A surface that mixes exposed leucines and aromatic rings with charges of both signs is awkward to bind, because a partner has to cover the nonpolar parts without stranding the charged ones away from water. This site on a bacterial tetratricopeptide repeat protein posed that problem to a 68-residue helical minibinder.

Target sequence: MLYKVTLFLLIFSSIASKAEDNQDLKNDILFLKIQELEAEIAELRNKVESQNFLIEKLISESLGNSESDSDDNIENLALNADIRFKGIEDPKSKDQVYNVAIEALEIQDFEKAFNLFSYFVDSFDDNEKTPLAYFWLGEISLIKNNLEESENYFMELIITYPDHYRIPLAHKKIGDLYLKNNDTNAAKDKYNFVVREYPNNTASSLALQLLKNME

Starting binder: MTAEFNRLLDELSAYAASLRAQGADPAKVPEIEDFVAEQRESFAHSADDGDRSDIVRIVKVMLDRFSS

All structures and binding effects here were model predictions, and experiments might show something different.

The binder started with helices 2 and 3 and their connecting loop against the target. Each variant was made from, and compared with, the best design up to that point, called the reference.

## E38Y/R65V

What E38Y/R65V did, basically, was sharply reduce predicted binding. In the reference, binder Glu38 formed salt bridges with target Lys172 and Lys173, while binder Arg65 hydrogen-bonded to target Gln108 and lay against Phe110. The variant could not be placed reliably on the target. Tyrosine lacks the charge and valine the reach, so either substitution could have been responsible.

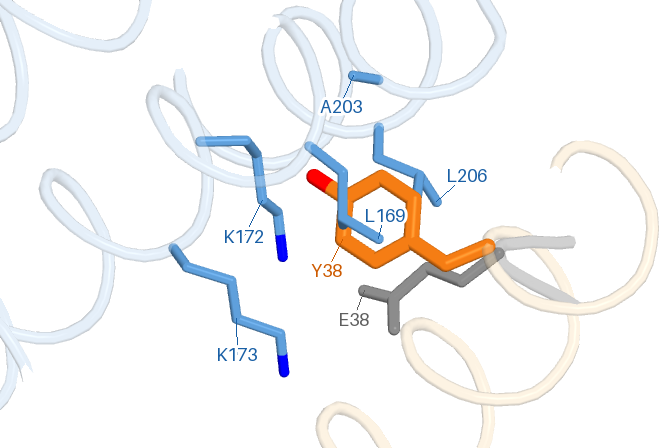
E38Y near target Leu169, Lys172 and Lys173, with the old side chain in gray, the new one in orange and target residues in blue. The close-ups each come from a single predicted structure, whose polar contacts are dashed; only those that persist from model to model count as bonds in the text.

## D34Y

With D34Y, predicted target binding was greatly diminished. Binder Asp34 had paired with target Lys172, and tyrosine in its place left the binding mode uncertain. The lost charge was one possible cause, and difficulty accommodating the ring with its hydroxyl was another.

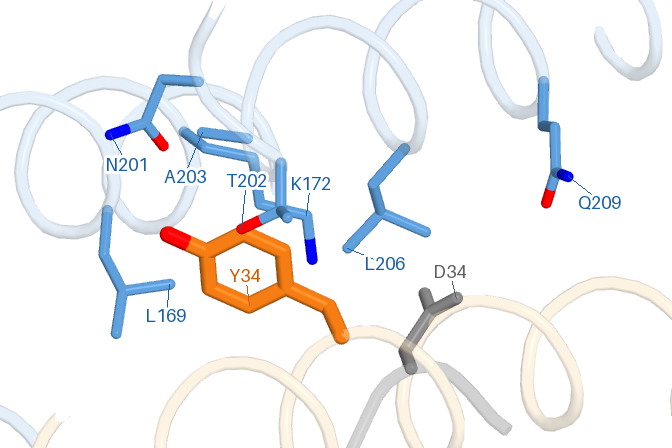
D34Y with target Lys172, Leu206 and Gln209.

## S46V/D54W

In the S46V/D54W variant, modelled recognition of the target was far poorer. Ser46 in the binder's loop had hydrogen-bonded to target Tyr165, and Asp54 on helix 3 had rested against target Ile102. No dependable complex emerged. Valine cannot form that side-chain bond and tryptophan may have been too bulky, but their effects were not separated.

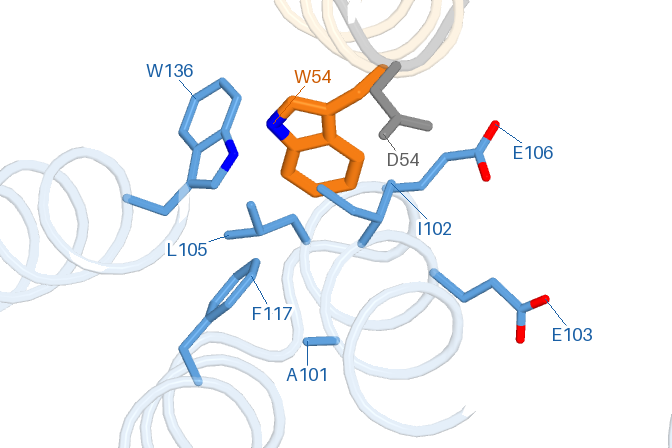
D54W laid onto the reference pose, near target Ile102, Leu105 and Trp136.

## V61H

For V61H, the predicted call was much worse. Binder Val61, on helix 3, had sat against target Glu106 and Gln108. With histidine there, the binder found no well-defined position, which suggested that a larger, polar ring fitted this spot less well than a compact aliphatic group.

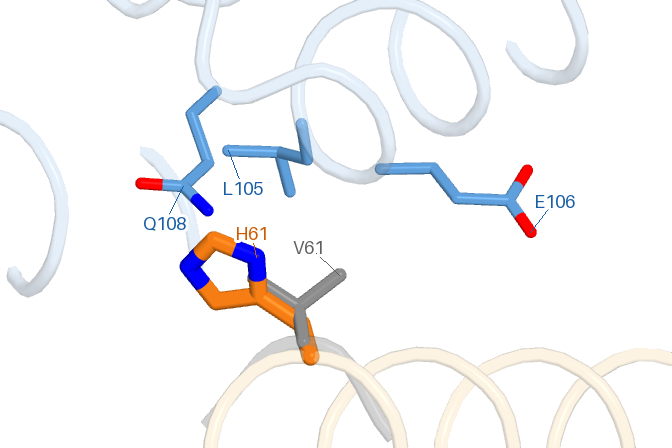
V61H overlaid on the reference pose, beside target Leu105, Glu106 and Gln108.

## E38F/E41S

For the E38F/E41S variant, the interface was predicted to bind far worse, and its geometry was unresolved. Phenylalanine removed the binder carboxylate facing target Lys172 and Lys173. One turn along helix 2, serine was probably too short to keep the hydrogen bonds from binder Glu41 to target Asn201 and Thr202.

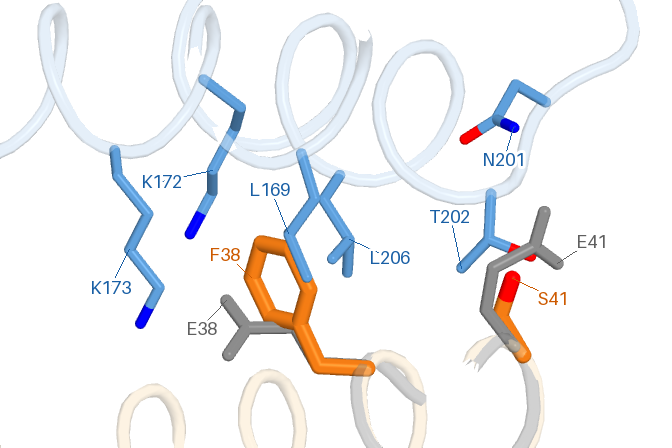
E38F/E41S laid onto the reference pose, with target Lys172, Lys173, Asn201 and Thr202.

## D51N/V61K

What D51N/V61K did was cut computed binding severely, leaving no trustworthy arrangement to inspect. Binder Asp51 had formed a salt bridge with target Lys129 while lying close to Glu128, so a neutral amide would have removed both an attraction and a repulsion. Lysine meanwhile replaced the binder's compact Val61, and the loss could not be assigned to either change.

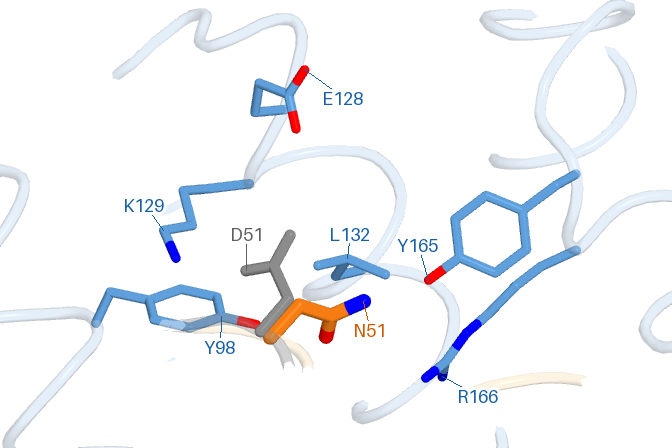
D51N overlaid on the reference pose, near target Glu128, Lys129 and Leu132.

## E38R/E41D

With E38R/E41D, expected target binding was strongly diminished. Arginine put a positive charge where binder Glu38 had met target Lys172 and Lys173, and aspartate shortened the side chain that had reached target Asn201 and Thr202. Repulsion and lost reach were both plausible, though no reliable complex was available to check them.

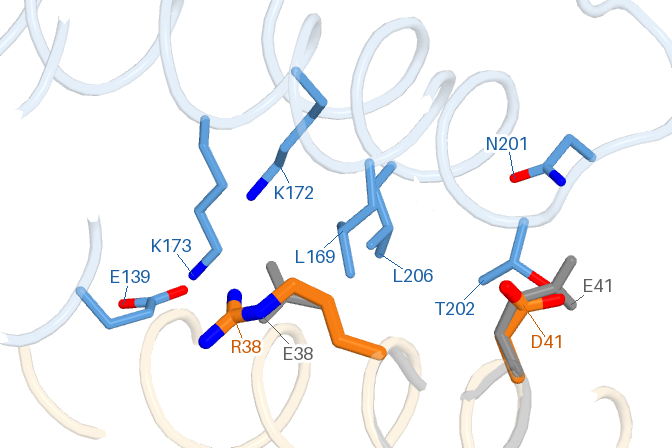
E38R/E41D laid onto the reference pose, with target Lys172, Lys173, Asn201 and Thr202.

## R57K

In the R57K variant, predicted recognition of the target was better. Binder Arg57, on helix 3, had both leaned on target Glu106 and formed a salt bridge with it. Lysine kept the contact and the positive charge but not the salt bridge, so the contacts did not explain the gain. This variant became the reference.

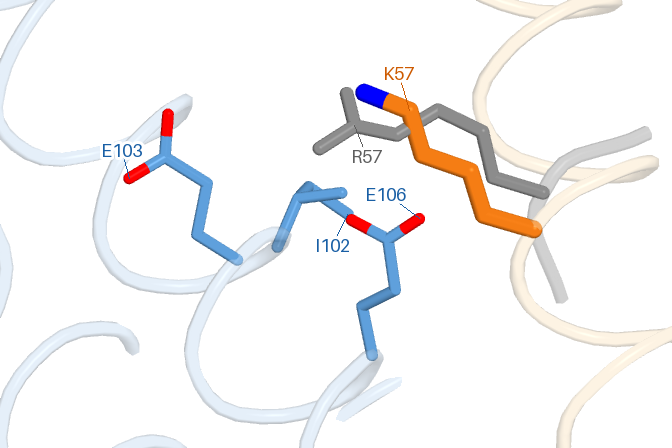
R57K beside target Ile102, Glu103 and Glu106.

## S42R/D51T

For S42R/D51T, the computed call was much worse, with no settled binding mode. Binder Ser42 had only grazed target Tyr165, Arg166 and Leu169, and an arginine there may have been repelled by Arg166. Threonine also gave up the charge that had paired binder Asp51 with target Lys129.

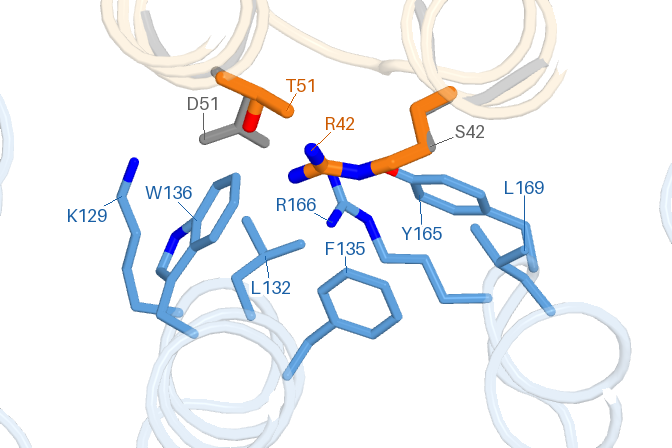
S42R/D51T overlaid on the reference pose, near target Lys129, Leu132, Tyr165 and Arg166.

## D34F/I58F

For the D34F/I58F variant, the interface was predicted to bind far better. On helix 2, binder Phe34 traded the salt bridge with target Lys172 for contact with Leu206, Gln209 and Leu210. On helix 3, binder Phe58 kept the isoleucine's contacts with target Leu105 and Trp136 and also reached Glu139. Burying more nonpolar surface probably helped, although neither ring could be credited alone. Since this variant also lacked Asp34, the earlier D34Y result may have reflected the hydroxyl, or the different background, more than the lost charge.

Elsewhere, binder Asp51 left target Lys129 for a salt bridge with Arg166 and a hydrogen bond to Tyr165, and binder Glu38 gained contact with target Leu206. Binder Ser46 lost its bond to target Tyr165, and binder Arg65 no longer lay against target Gln108. Both substitutions were carried forward with R57K.

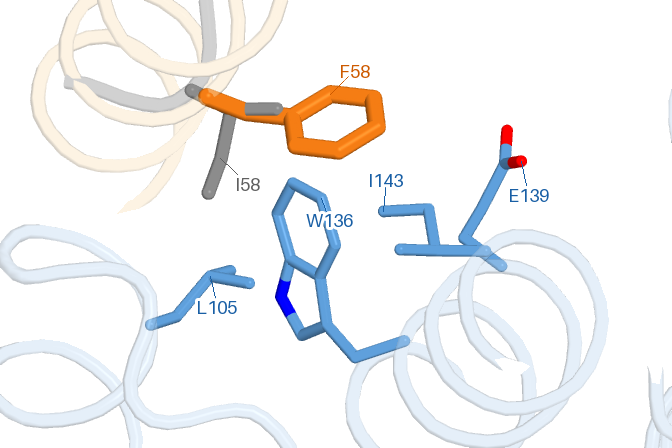
I58F among target Leu105, Trp136, Glu139 and Ile143.

## A47R/F58E

What A47R/F58E did was greatly reduce predicted binding, and the binder could not be positioned with confidence. Its loop residue Ala47 had merely brushed target Tyr165. Glutamate at binder position 58 replaced a ring lying against target Leu105 and Trp136 with a like charge beside Glu139, chemically the likelier culprit, though it was not tested alone.

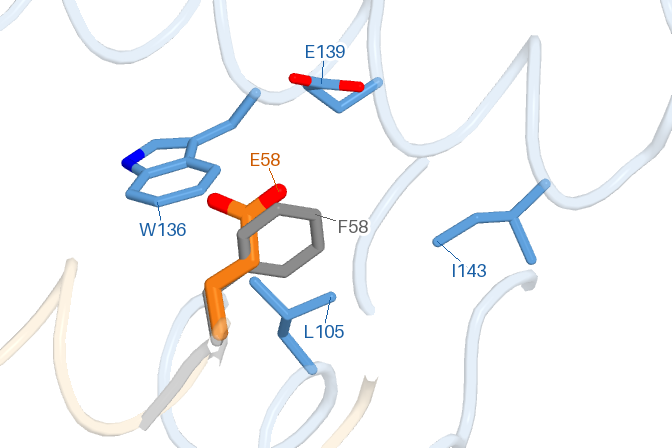
F58E laid onto the reference pose, near target Leu105, Trp136 and Glu139.

## H45V/I55W

With H45V/I55W, modelled target binding was much diminished. Binder Val45 still touched target Tyr165, and binder Trp55 pressed against target Phe135, Trp136 and Arg166, where isoleucine had made little contact. The binder's loop also gained hydrogen bonds, from Ser46 to target Arg166 and from the Ala47 backbone to target Tyr165. These contacts did not explain the loss, a reminder that a fuller interface need not be a better one.

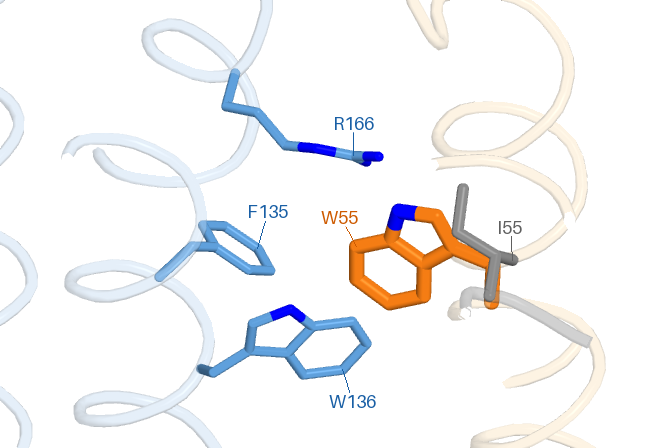
I55W with target Phe135, Trp136 and Arg166.

## D54F/D64H

In the D54F/D64H variant, predicted recognition was far poorer. Binder Phe54 kept contact with target Ile102 and added Trp136, while binder His64 touched target Gln108 without the aspartate's hydrogen bond. Binder Lys57 gained contact with target Ile102 and a salt bridge to Glu106, but binder Glu38 came away from target Leu206. The losses may have outweighed the gains, but the contacts gave no clear cause.

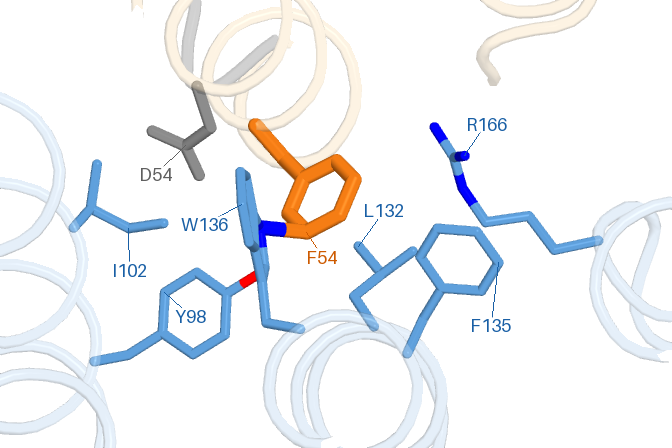
D54F near target Tyr98, Ile102 and Trp136.

## H45M/F58K

For H45M/F58K, the predicted call was much worse, and no credible complex formed. The binder lost the His45 ring from target Tyr165 and the Phe58 ring from target Leu105 and Trp136. Lysine might in principle have paired with target Glu139, but placing its charge against nonpolar surface was probably costly.

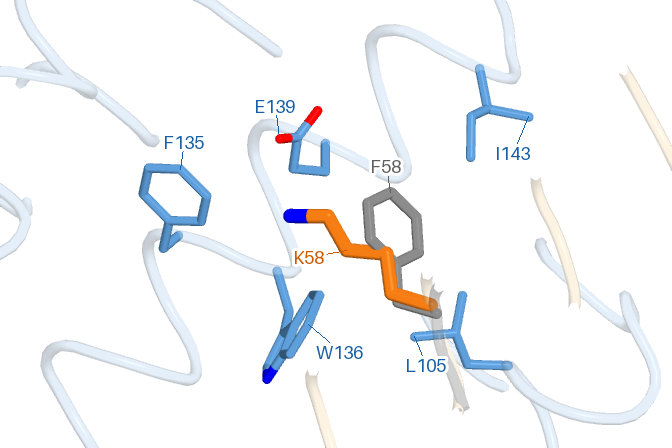
F58K overlaid on the reference pose, beside target Leu105, Trp136 and Glu139.

## F58I/R65S

For the F58I/R65S variant, the interface was computed to bind far worse, with its arrangement left in doubt. Binder position 58 returned to isoleucine, and serine removed the long side chain that had lain against target Phe110. Binder Phe34 was still present, so it was evidently not enough to offset the two changes together.

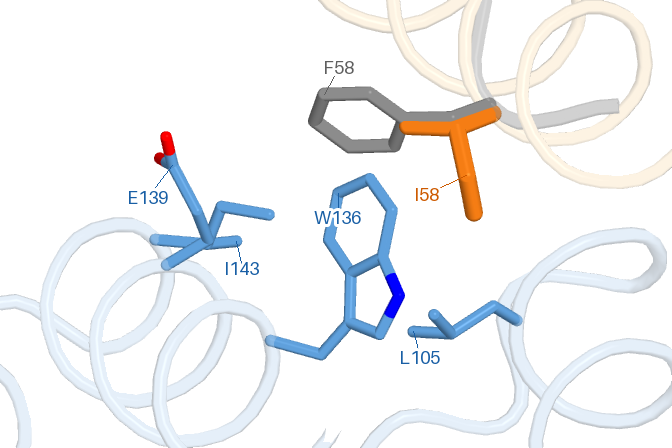
F58I with target Leu105, Trp136, Glu139 and Ile143.

## H45R/D54E

What H45R/D54E did was lower expected binding steeply, with no clear placement on the target. Binder His45 had contacted target Tyr165, and binder Asp54 target Ile102. Arginine may have brought unwelcome charge near target Arg166, or the longer glutamate may have fitted poorly despite keeping its charge.

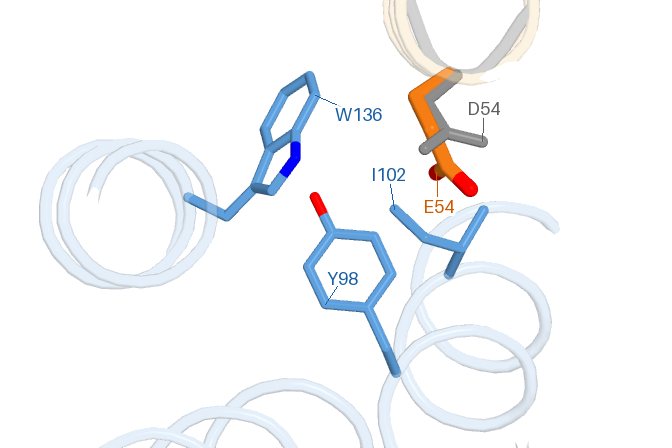
D54E laid onto the reference pose, near target Tyr98, Ile102 and Trp136.

## S42D/K57R

With S42D/K57R, predicted target binding was roughly preserved. Binder Asp42 formed a salt bridge with target Arg166, while binder Asp51 lost its bonds to that arginine and to Tyr165, as though the acids competed for a partner. Binder Arg57 paired with target Glu106 and touched Ile102, binder Arg65 regained target Gln108, and binder Phe58 lost target Glu139. Gains and losses may have cancelled, and the reference stayed as it was.

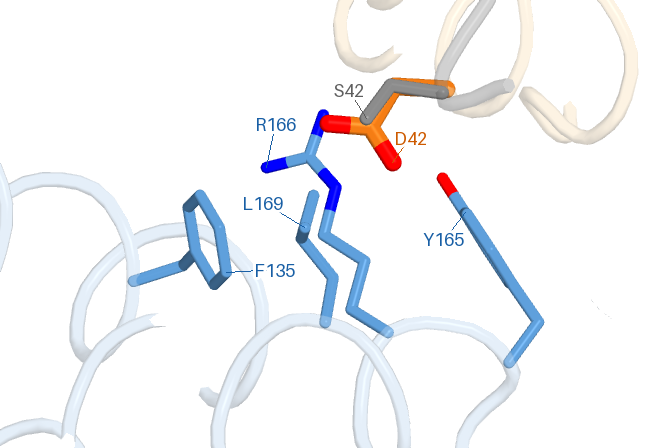
S42D beside target Tyr165, Arg166 and Leu169.

## P30Q/S46A

In the P30Q/S46A variant, modelled recognition of the target was better. Binder Pro30, on helix 2, had made no lasting contact, whereas glutamine hydrogen-bonded to target Asn213. Binder Ala46 only skimmed target Tyr165, as serine had, and binder Asp51 settled against that ring. The new bond was a plausible source of the gain, though it was not isolated. Both substitutions were kept.

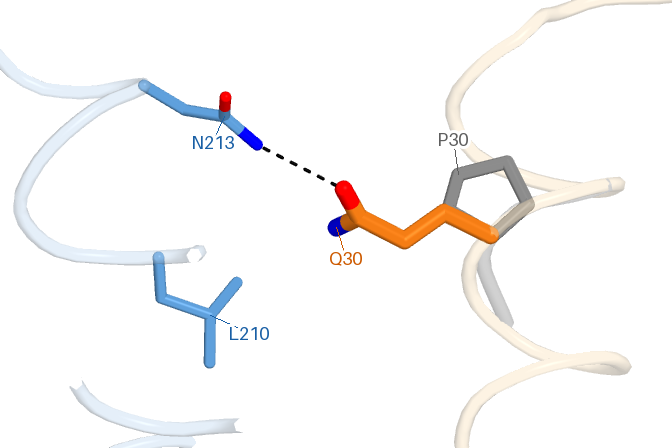
P30Q with target Leu210 and Asn213.

## What the predictions favored

The best design carried P30Q/D34F/S46A/R57K/I58F and was predicted to bind far better than the start, with a confidently modelled interface.

Final binder: MTAEFNRLLDELSAYAASLRAQGADPAKVQEIEFFVAEQRESFAHAADDGDRSDIVKFVKVMLDRFSS

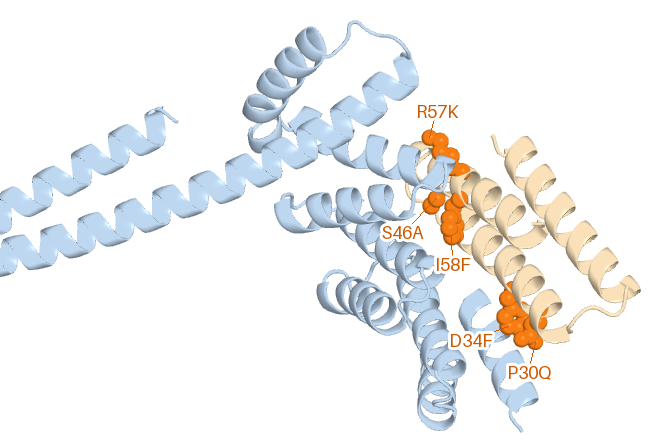
The whole final complex, with the target in pale blue, the binder in pale orange and side chains that differ from the start as orange spheres.

The predictions favored phenylalanines together at binder positions 34 and 58, the first against target Leu206 and Leu210 and the second against target Trp136. Around them, the best design kept acids with specific partners: binder Glu38 with target Lys172, binder Glu41 with target Asn201 and Thr202, and binder Asp51 with target Tyr165 and Arg166. It also kept His45 against target Tyr165, the short Asp54 beside target Ile102, and Val61, Asp64 and Arg65 around target Gln108 and Phe110. Lysine was preferred to arginine at binder position 57 when tested alone, and glutamine at 30 was favored in company with alanine at 46.

The clearest things to avoid in the binder were tyrosine at 34 and histidine at 61, each disfavored as a single substitution. On the weaker evidence of paired changes, the predictions also argued against a charge at 58, an aromatic or basic residue at 38, a shorter side chain at 41, a neutral one at 51, and added bulk at 54 or 55, even where that bulk made new contacts.